How does a binder cover a surface where oily helical side chains sit right beside charged loops and exposed backbone? Shielding hydrocarbon from water is favorable, but a polar group that loses its water needs a new partner. That is the problem posed by our target, a response regulator from Acidobacteriaceae, or possibly one domain of it.

Here is the target sequence: MTTPYTVLCVDDEALGLQIRRALLEMAGFKVLTALDGKSALVIFEDHTIHAVLLDYIMPGMDGGRVAAAMRTIKPTVPILLHSACVDLPQETIELVDATLPKGEGPESLISRLQLLIDASHSSVRSNR

We start from this 63-residue minibinder: PEEESKIIDRLSQAIELVEKIKEKVKDGDLETEKLYEDYKMLKWIIKKIVEEMLELEKRKRRQ

Here is the predicted structure of the unmutated complex.
Amino acid sequence: MTTPYTVLCVDDEALGLQIRRALLEMAGFKVLTALDGKSALVIFEDHTIHAVLLDYIMPGMDGGRVAAAMRTIKPTVPILLHSACVDLPQETIELVDATLPKGEGPESLISRLQLLIDASHSSVRSNR
Amino acid sequence: PEEESKIIDRLSQAIELVEKIKEKVKDGDLETEKLYEDYKMLKWIIKKIVEEMLELEKRKRRQ
């Protein structure tokens, strides 16, 4: 069974968010975007989301708090934390499925997301 | 025609993103690390669009 995977991209910087959407759409993903944590959580709850690409540094509700809320809402959806911050709190690292430093380039981003989705999708298929 | 339409849409999106980067530079919004990351991603996007255009042209010429 082959369906397009939906990625929710969360980042407070609009241009970077639009660029990541274009990148992931070209890689074959369906993409939803959010400019802040509160809107991200509404979208996350209202749609089927196969992975989240989440920025850590955002005004108001940071990525750690967003990740914590997402784990409460849908605990099995993989979260990739995409951050320039090198000193992430341990509790944030434990809430997400992986971290990816900004600056590693588009191919690393695409492959890491696909790896997380494949692992989550394969695990779910195996248990069913 | 659907493949050509998708390529044209992607090119239009890429052009729009380039214009927005120009606006950030013009406005003096020069967070260099973010701009460089955006540049690398846009460069990859444009490269992929061009590759898709060339592959489609090759298929048309074989008909």
């Amino acid at each position: 069974m082959t369906t397009p995977y939906t990625v929710l991209c969360v980042d407070d910087e609009a241009l970077g968010l639009q660029i990541r959407r274009a990148l992931l759409e070209m890689a074959g993903f369906k993409v939803l975007t959010a400019l802040d944590g509160k809107s991200a959580l509404v979208i996350f709850e209202d749609h089927t989301i196969h992975a989240v690409l989440l920025d850590y540094i955002m005004p108001g509700m940071d990525g750690g708090r967003v990740a914590a809320a997402m784990r409460t809402i849908k605990p099995t959806v993989p979260i990739l934390l995409h951050s320039a911050c090198v000193d992430l709190p341990q509790e944030t690292i434990e809430l997400v499925d992986a971290t990816l430093p900004k600056g590693e380039g588009p191919e690393s981003l695409i492959s890491r997301l696909q790896l997380l989705i494949d692992a989550s999708h394969s695990s779910v298929r195996s248990n069913r | 025609p659907e493949e050509e339409s998708k390529i044209i849409d992607r090119l239009s999106q890429a052009i729009e993103l380039v214009e927005k980067i120009k606006e950030k530079v013009k406005d003096g919004d020069l967070e260099t690390e973010k701009l460089y990351e955006d540049y690398k991603m846009l460069k990859w996007i444009i490269k992929k669009i061009v590759e898709e255009m060339l592959e489609l042209e090759k298929r048309k010429r074989r008909q």

Every structure and binding outcome here is predicted, and none is measured.

The binder presents two helices. On the first, Arg10, Leu17, Lys20, Ile21 and Lys24 run along the target's stretch from Glu13 to Met26. On the second, Met41, Leu42, Trp44 and Ile45 cover a patch around target Ile19 and Leu23, while Glu37 and Lys40 reach the loop at target Gly103. Each trial mutates the current lead, initially this design. Residues are the binder's unless I assign them to the target.

With E33R, L42A and I45L in place, the binder plausibly binds worse, according to the prediction. Glu33 has no lasting contact, but Leu42 rests on target Ile19, and Ile45 on target Ala22, Leu23 and Met26. Alanine shortens one side chain and leucine moves the branch of the other, which may loosen that packing. The variant has no reliable pose, so its new contacts are unknown.

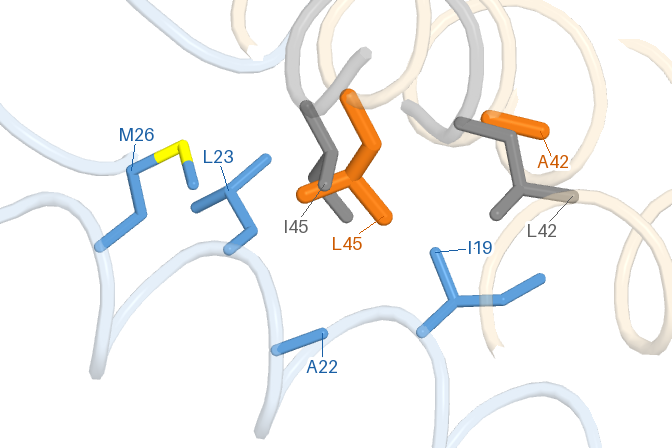
I45L and L42A near target Ile19, Ala22, Leu23 and Met26, with old side chains gray, new ones orange and target residues blue. The close-ups each come from a single predicted structure, whose polar contacts are dashed; the text follows the consensus of the predictions, so the two can differ.

Following E33M, M41F and W44Y, the binder is expected to bind less tightly. Met41 lies across target Ile19, Arg20 and Leu23, and Trp44 meets target Leu23, Pro106, Glu107 and Ile110. A rigid ring may not fit where flexible methionine does, though the placement is too uncertain to confirm that.

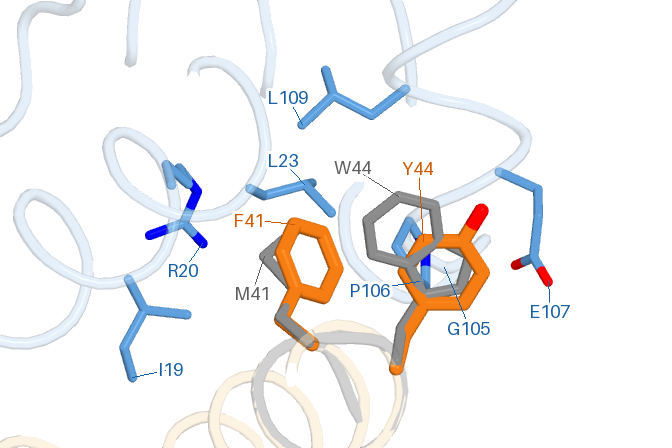
M41F and W44Y with target Ile19, Arg20, Leu23 and Pro106.

Put simply, E37W, D38L and E52D make the binder stick less tightly in the model. Tryptophan cannot reproduce the carboxylate through which Glu37 probably hydrogen-bonds to the backbone of target Gly103. Leucine removes Asp38's negative charge from beside target Glu13, yet any relief is evidently insufficient, and no dependable complex emerges.

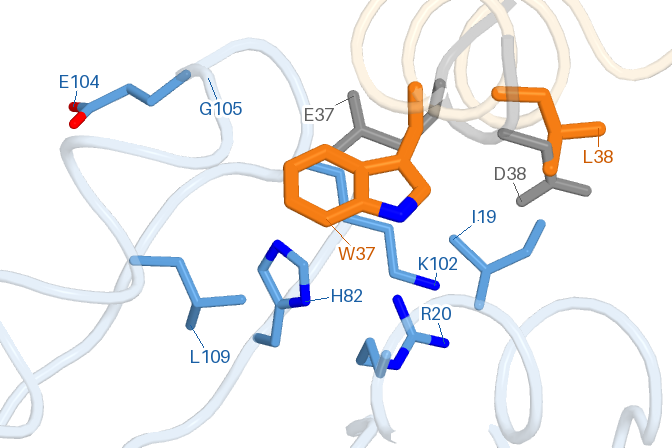
E37W and D38L with target Ile19, Arg20 and Lys102.

Under R10H, K20V and K40Y, predicted binding is impaired. In the current lead, Arg10 leans on target Met26, Lys20 touches target Leu15 and hydrogen-bonds to target Gln18, and Lys40 bonds to the backbone of target Gly103. Valine has neither lysine's reach nor its donor group, one possible cost in a variant that cannot be placed with confidence.

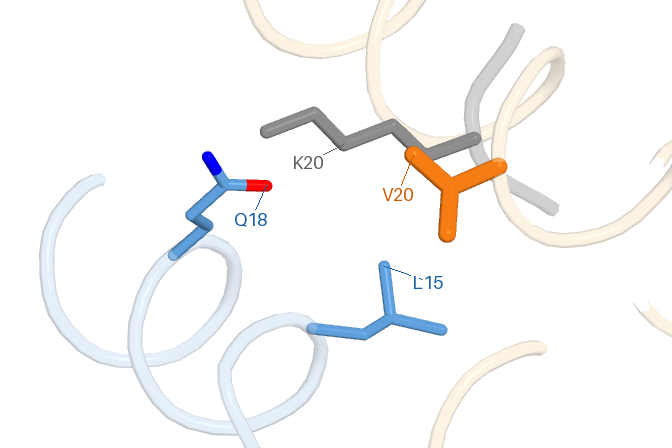
K20V beside target Leu15 and Gln18.

The computed outcome of L17G, E37Y, I45T and I49F is a loss of binding. Glycine deletes the side chain covering target Gln18 and Ile19 and tends to destabilize helices. Threonine brings a hydroxyl to a nonpolar patch, and phenylalanine adds bulk where Ile49 meets target Met26. With the new arrangement unresolved, any of these, or the tyrosine, could be responsible.

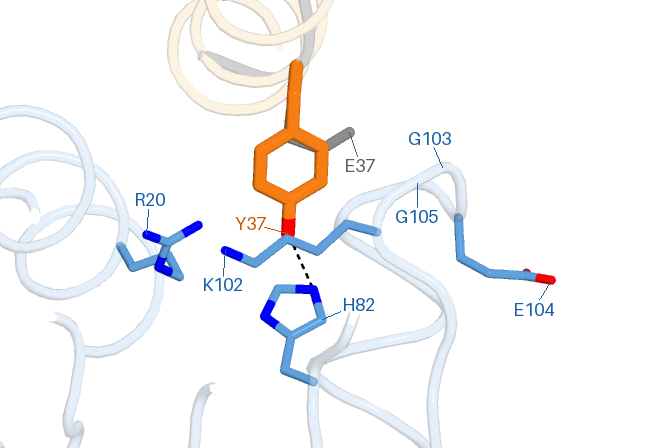
E37Y with target Arg20, His82, Lys102 and Gly103.

With K24V, K40N and E52K in place, the binder is predicted to bind about the same. Lys24's salt bridge to target Glu13 disappears, and Val24 only grazes target Leu15. Asn40 gives up the bond to target Gly103, and Lys52 has no steady partner. Elsewhere, Leu42 leaves target Ile19, and Asp38 is no longer close to the like charge of target Glu13. The lost contacts may matter little, or reduced repulsion may offset them. We keep the starting design.

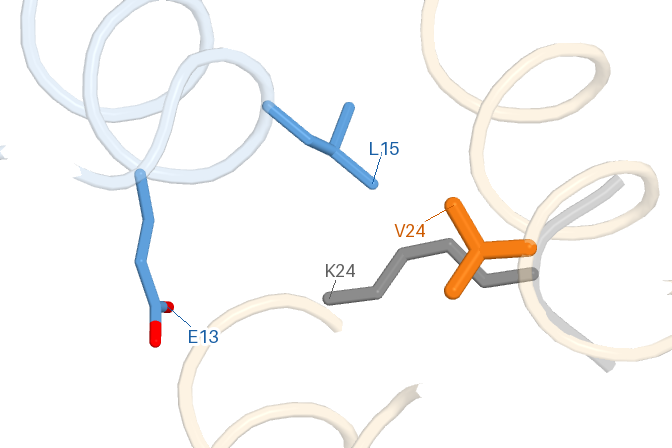
K24V beside target Glu13 and Leu15.

Following K24Y, K34Y, E37L and K48F, the modelled binder holds less tightly. Uncharged side chains replace the lysine paired with target Glu13, the glutamate bonded to target Gly103 and the lysine lying on target Met26. No trustworthy pose results, which suggests that extra hydrophobic surface is not enough by itself.

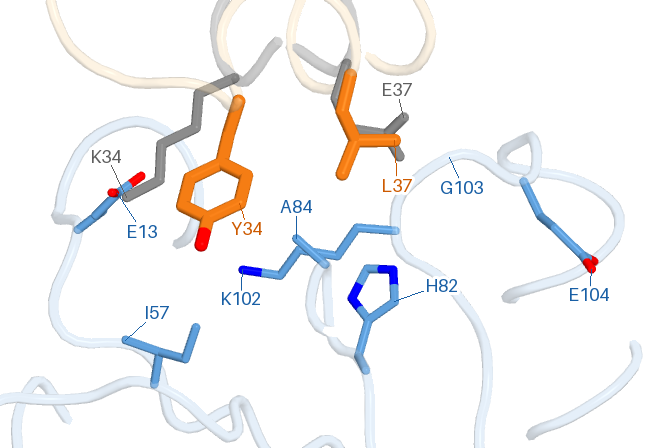
E37L and K34Y with target Glu13, Lys102 and Gly103.

In short, Q13L, L17K, K20D and K24E weaken the predicted grip. Lysine puts a charge where Leu17 covers target Gln18 and Ile19, and acids replace the lysines near target Leu15 and Glu13. Charge burial and repulsion are both reasonable suspects, although the variant's geometry is uncertain.

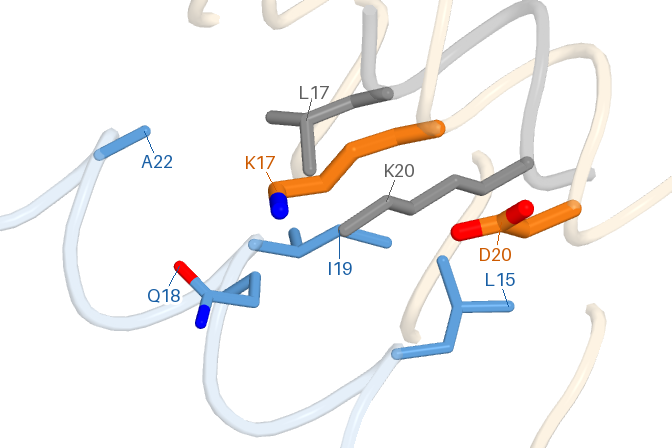
L17K and K20D with target Leu15, Gln18, Ile19 and Ala22.

Binding under K34L, E37R, K40R and M41N is computed to be impaired. Both partners of the target's Gly103 backbone change, and short, polar asparagine replaces the methionine spanning target Ile19, Arg20 and Leu23. Losing that central packing could explain the result, but there is no convincing pose to check.

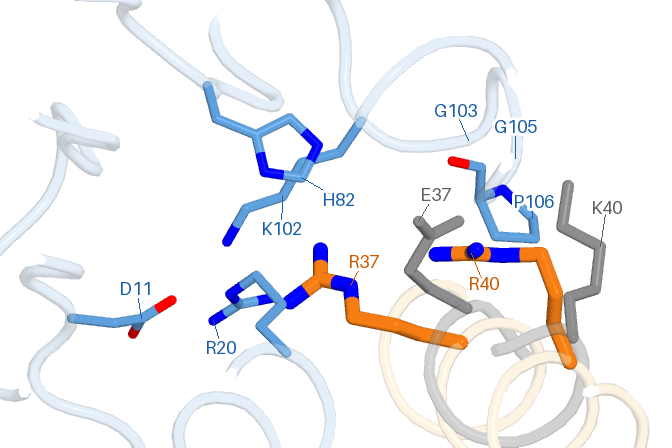
K40R and E37R, laid onto the earlier design's pose, near target Arg20, Lys102 and Gly103.

The predicted outcome of E37K, D38V, L42Y and I49M is a loss of binding. Asp38 and Leu42 both touch target Ile19 in the current lead. Valine is a mediocre helix former and tyrosine is considerably larger than leucine, so the fit there may suffer. The new contacts remain undetermined.

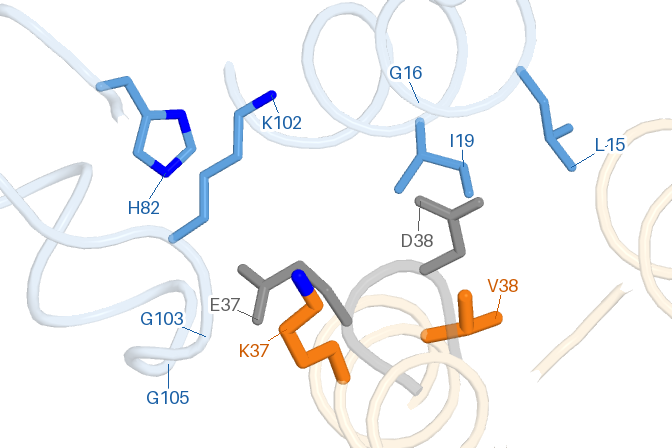
E37K and D38V with target Leu15, Ile19, Lys102 and Gly103.

With K6L, I21L, E37R and D38H in place, the binder is predicted to bind far better. Where Asp38 holds a negative charge near target Glu13, His38 hydrogen-bonds to that glutamate and packs against target Leu15 as well as Ile19. Arg37 trades the backbone hydrogen bond for contact along target Lys102 and Gly103. Leu21 still covers target Leu15, Leu6 makes no lasting contact, and Lys24 loses its salt bridge.

Turning a repulsion into a hydrogen bond is an attractive explanation, but no variant isolates it. All four mutations carry forward as the current lead.

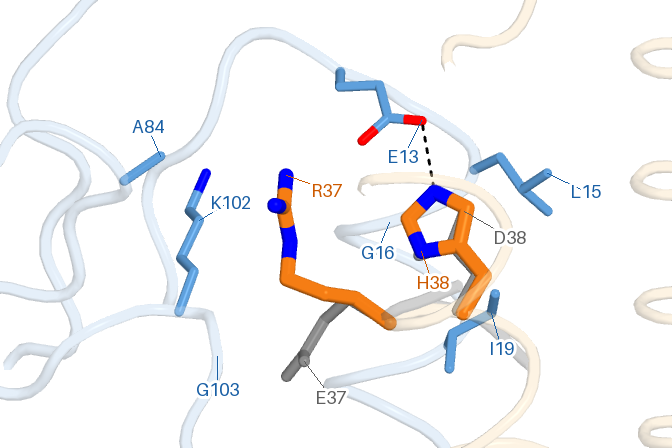
D38H and E37R with target Glu13, Leu15, Ile19, Lys102 and Gly103.

Following H38N, K40R and E52Q, we expect the binder to bind less tightly than the current lead. Asn38 keeps the hydrogen bond to target Glu13 and the contact with target Ile19, but loses target Leu15. Arg40 and Gln52 behave much like their predecessors. Meanwhile, Met41 slips off target Ile19 and Trp44 gains target Glu107. I infer that histidine's ring may supply useful packing beyond its hydrogen bond.

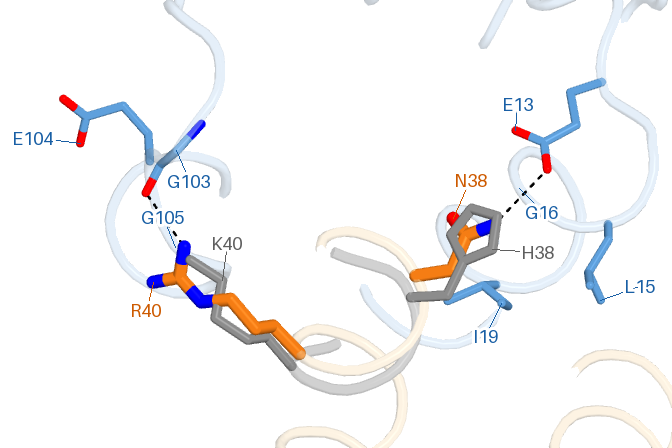
H38N and K40R with target Glu13, Leu15, Ile19 and Gly103.

Put simply, L21I, K24E and K34Q make the modelled binder stick far less tightly. Isoleucine restores the starting residue opposite target Leu15. The other mutations remove the lysine resting on target Glu13 and add an acid nearby. That shift toward negative charge could be costly, though no reliable structure supports the idea.

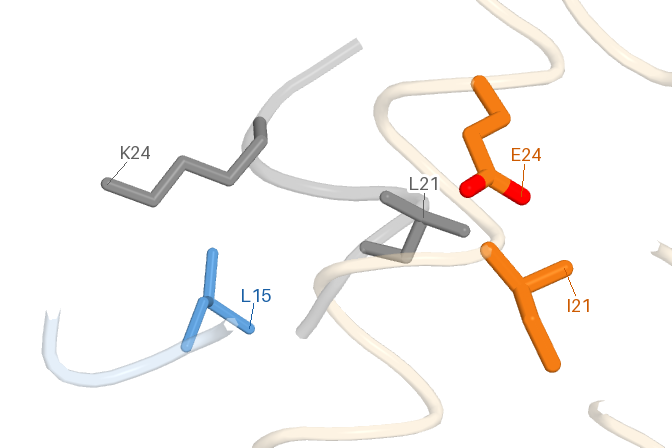
L21I and K24E beside target Leu15.

Under K34Y, H38L, W44I and I45W, predicted binding is severely impaired. Leucine cannot make His38's hydrogen bond to target Glu13. Around target Leu23, position 44 shrinks while position 45 grows, perhaps leaving a gap next to a clash. The model cannot settle where this variant sits.

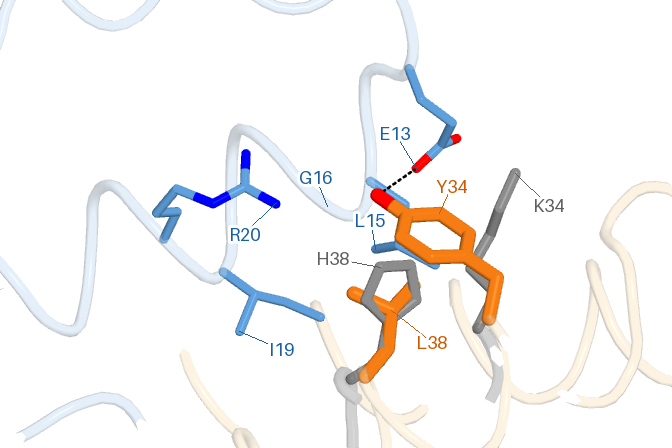
H38L and K34Y with target Glu13, Leu15 and Ile19.

The computed outcome of K34E, L42A and E52D is a large loss of binding. Lys34's contact with target Glu13 becomes a close approach between negative charges. Ala42 hardly reaches target Ile19, Asp52 loses a faint touch on target Met26, and Met41 comes away from target Arg20. Repulsion and thinner packing probably both contribute.

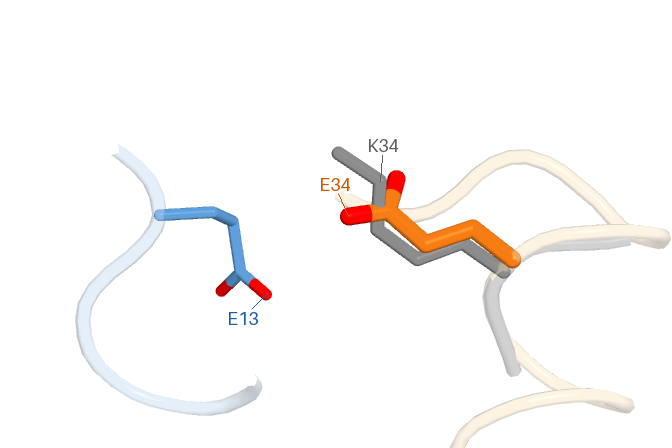
K34E beside target Glu13.

With L17N, M41Q, I45L and E52D in place, the binder is predicted to bind far worse. Leu17 and Met41 both cover target Ile19, and their replacements end in amides that are costly to pull out of water. Leucine also reshapes the side chain facing target Ala22 and Leu23. Without a credible pose, these remain chemical inferences.

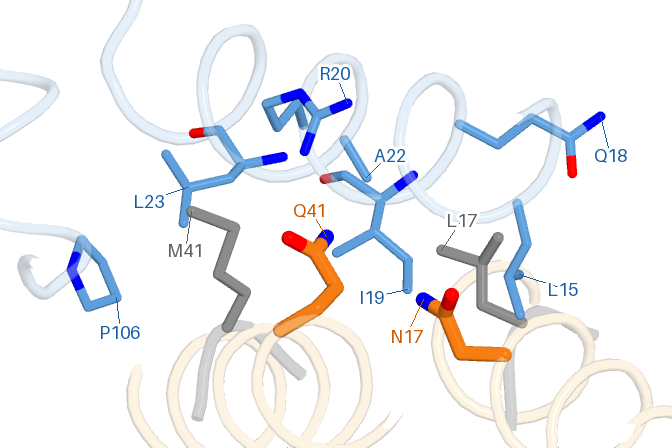
M41Q and L17N, laid onto the earlier design's pose, near target Gln18, Ile19, Arg20 and Leu23.

Following K34R, I45S and I49M, the binder is expected to bind far less tightly. Arginine keeps the positive charge and methionine stays nonpolar, so serine is the sharpest change, removing the hydrocarbon that covers target Ala22 and Leu23. It is the natural suspect, but it is not tested alone and the bound arrangement is unclear.

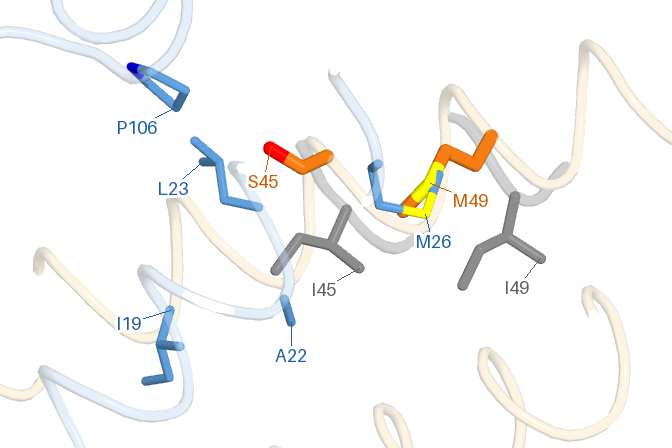
I45S and I49M, laid onto the earlier design's pose, near target Ala22, Leu23 and Met26.

Put simply, Q13I, V25A and W44F make the binder stick more tightly in the prediction. Phe44 keeps tryptophan's contacts with target Leu23 and Pro106, gives up target Met26 and Ile110, and picks up target Glu107. Ile13 only brushes target Ala22, and Ala25 has no steady contact. Elsewhere, Leu30 in the binder's loop settles against target Glu13, while Lys40 loses its backbone hydrogen bond. The smaller ring may let the binder seat differently, but the contacts do not clearly explain the gain. All three mutations are kept.

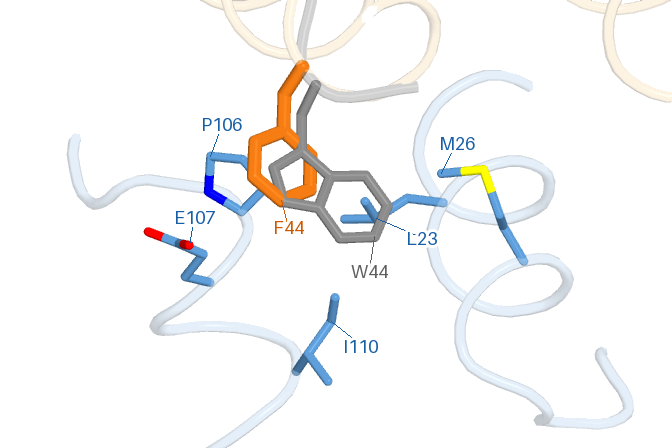
W44F with target Leu23, Met26, Pro106, Glu107 and Ile110.

The best design overall therefore carries K6L, Q13I, I21L, V25A, E37R, D38H and W44F. It is predicted to bind far better than the start, and its interface is modelled with confidence.

Here is its sequence: PEEESLIIDRLSIAIELVEKLKEKAKDGDLETEKLYRHYKMLKFIIKKIVEEMLELEKRKRRQ

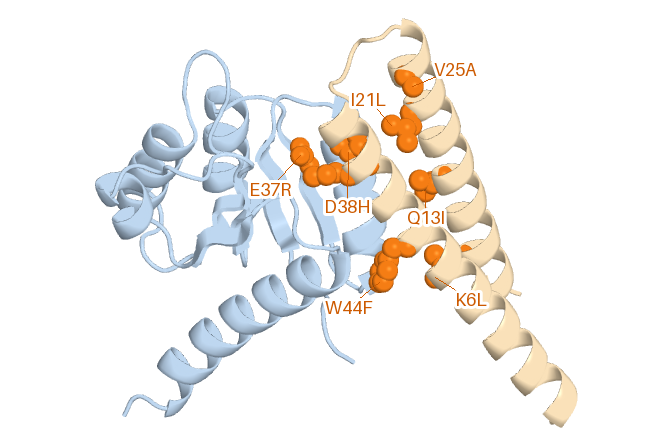
The final complex, with the target pale blue, the binder pale orange and side chains that differ from the start as orange spheres.

So what does this target want? Because the mutations come in groups, each preference is an inference. The predictions favor a nonpolar center, with Leu17, Met41, Leu42 and Ile45 covering target Ile19, Ala22 and Leu23. Beside it, they favor Leu21 on target Leu15 and a compact aromatic ring, Phe44, against target Leu23 and Pro106. The long chains of Arg10 and Lys48 meet target Met26.

Around target Glu13, they favor a residue that can both hydrogen-bond and pack, as His38 does, with positive Lys34 nearby. Arg37 lies along target Lys102 in the best design, though it also appears in a losing combination. The salt bridge from Lys24 and the backbone bond from Lys40 seem dispensable.

The predictions disfavor combinations that put acids near target Glu13, make the central side chains small or polar, or swap Met41, Leu42 or Ile45 for bulky rings. They favor keeping the oily patch closely covered while giving the glutamate at its edge a compatible partner.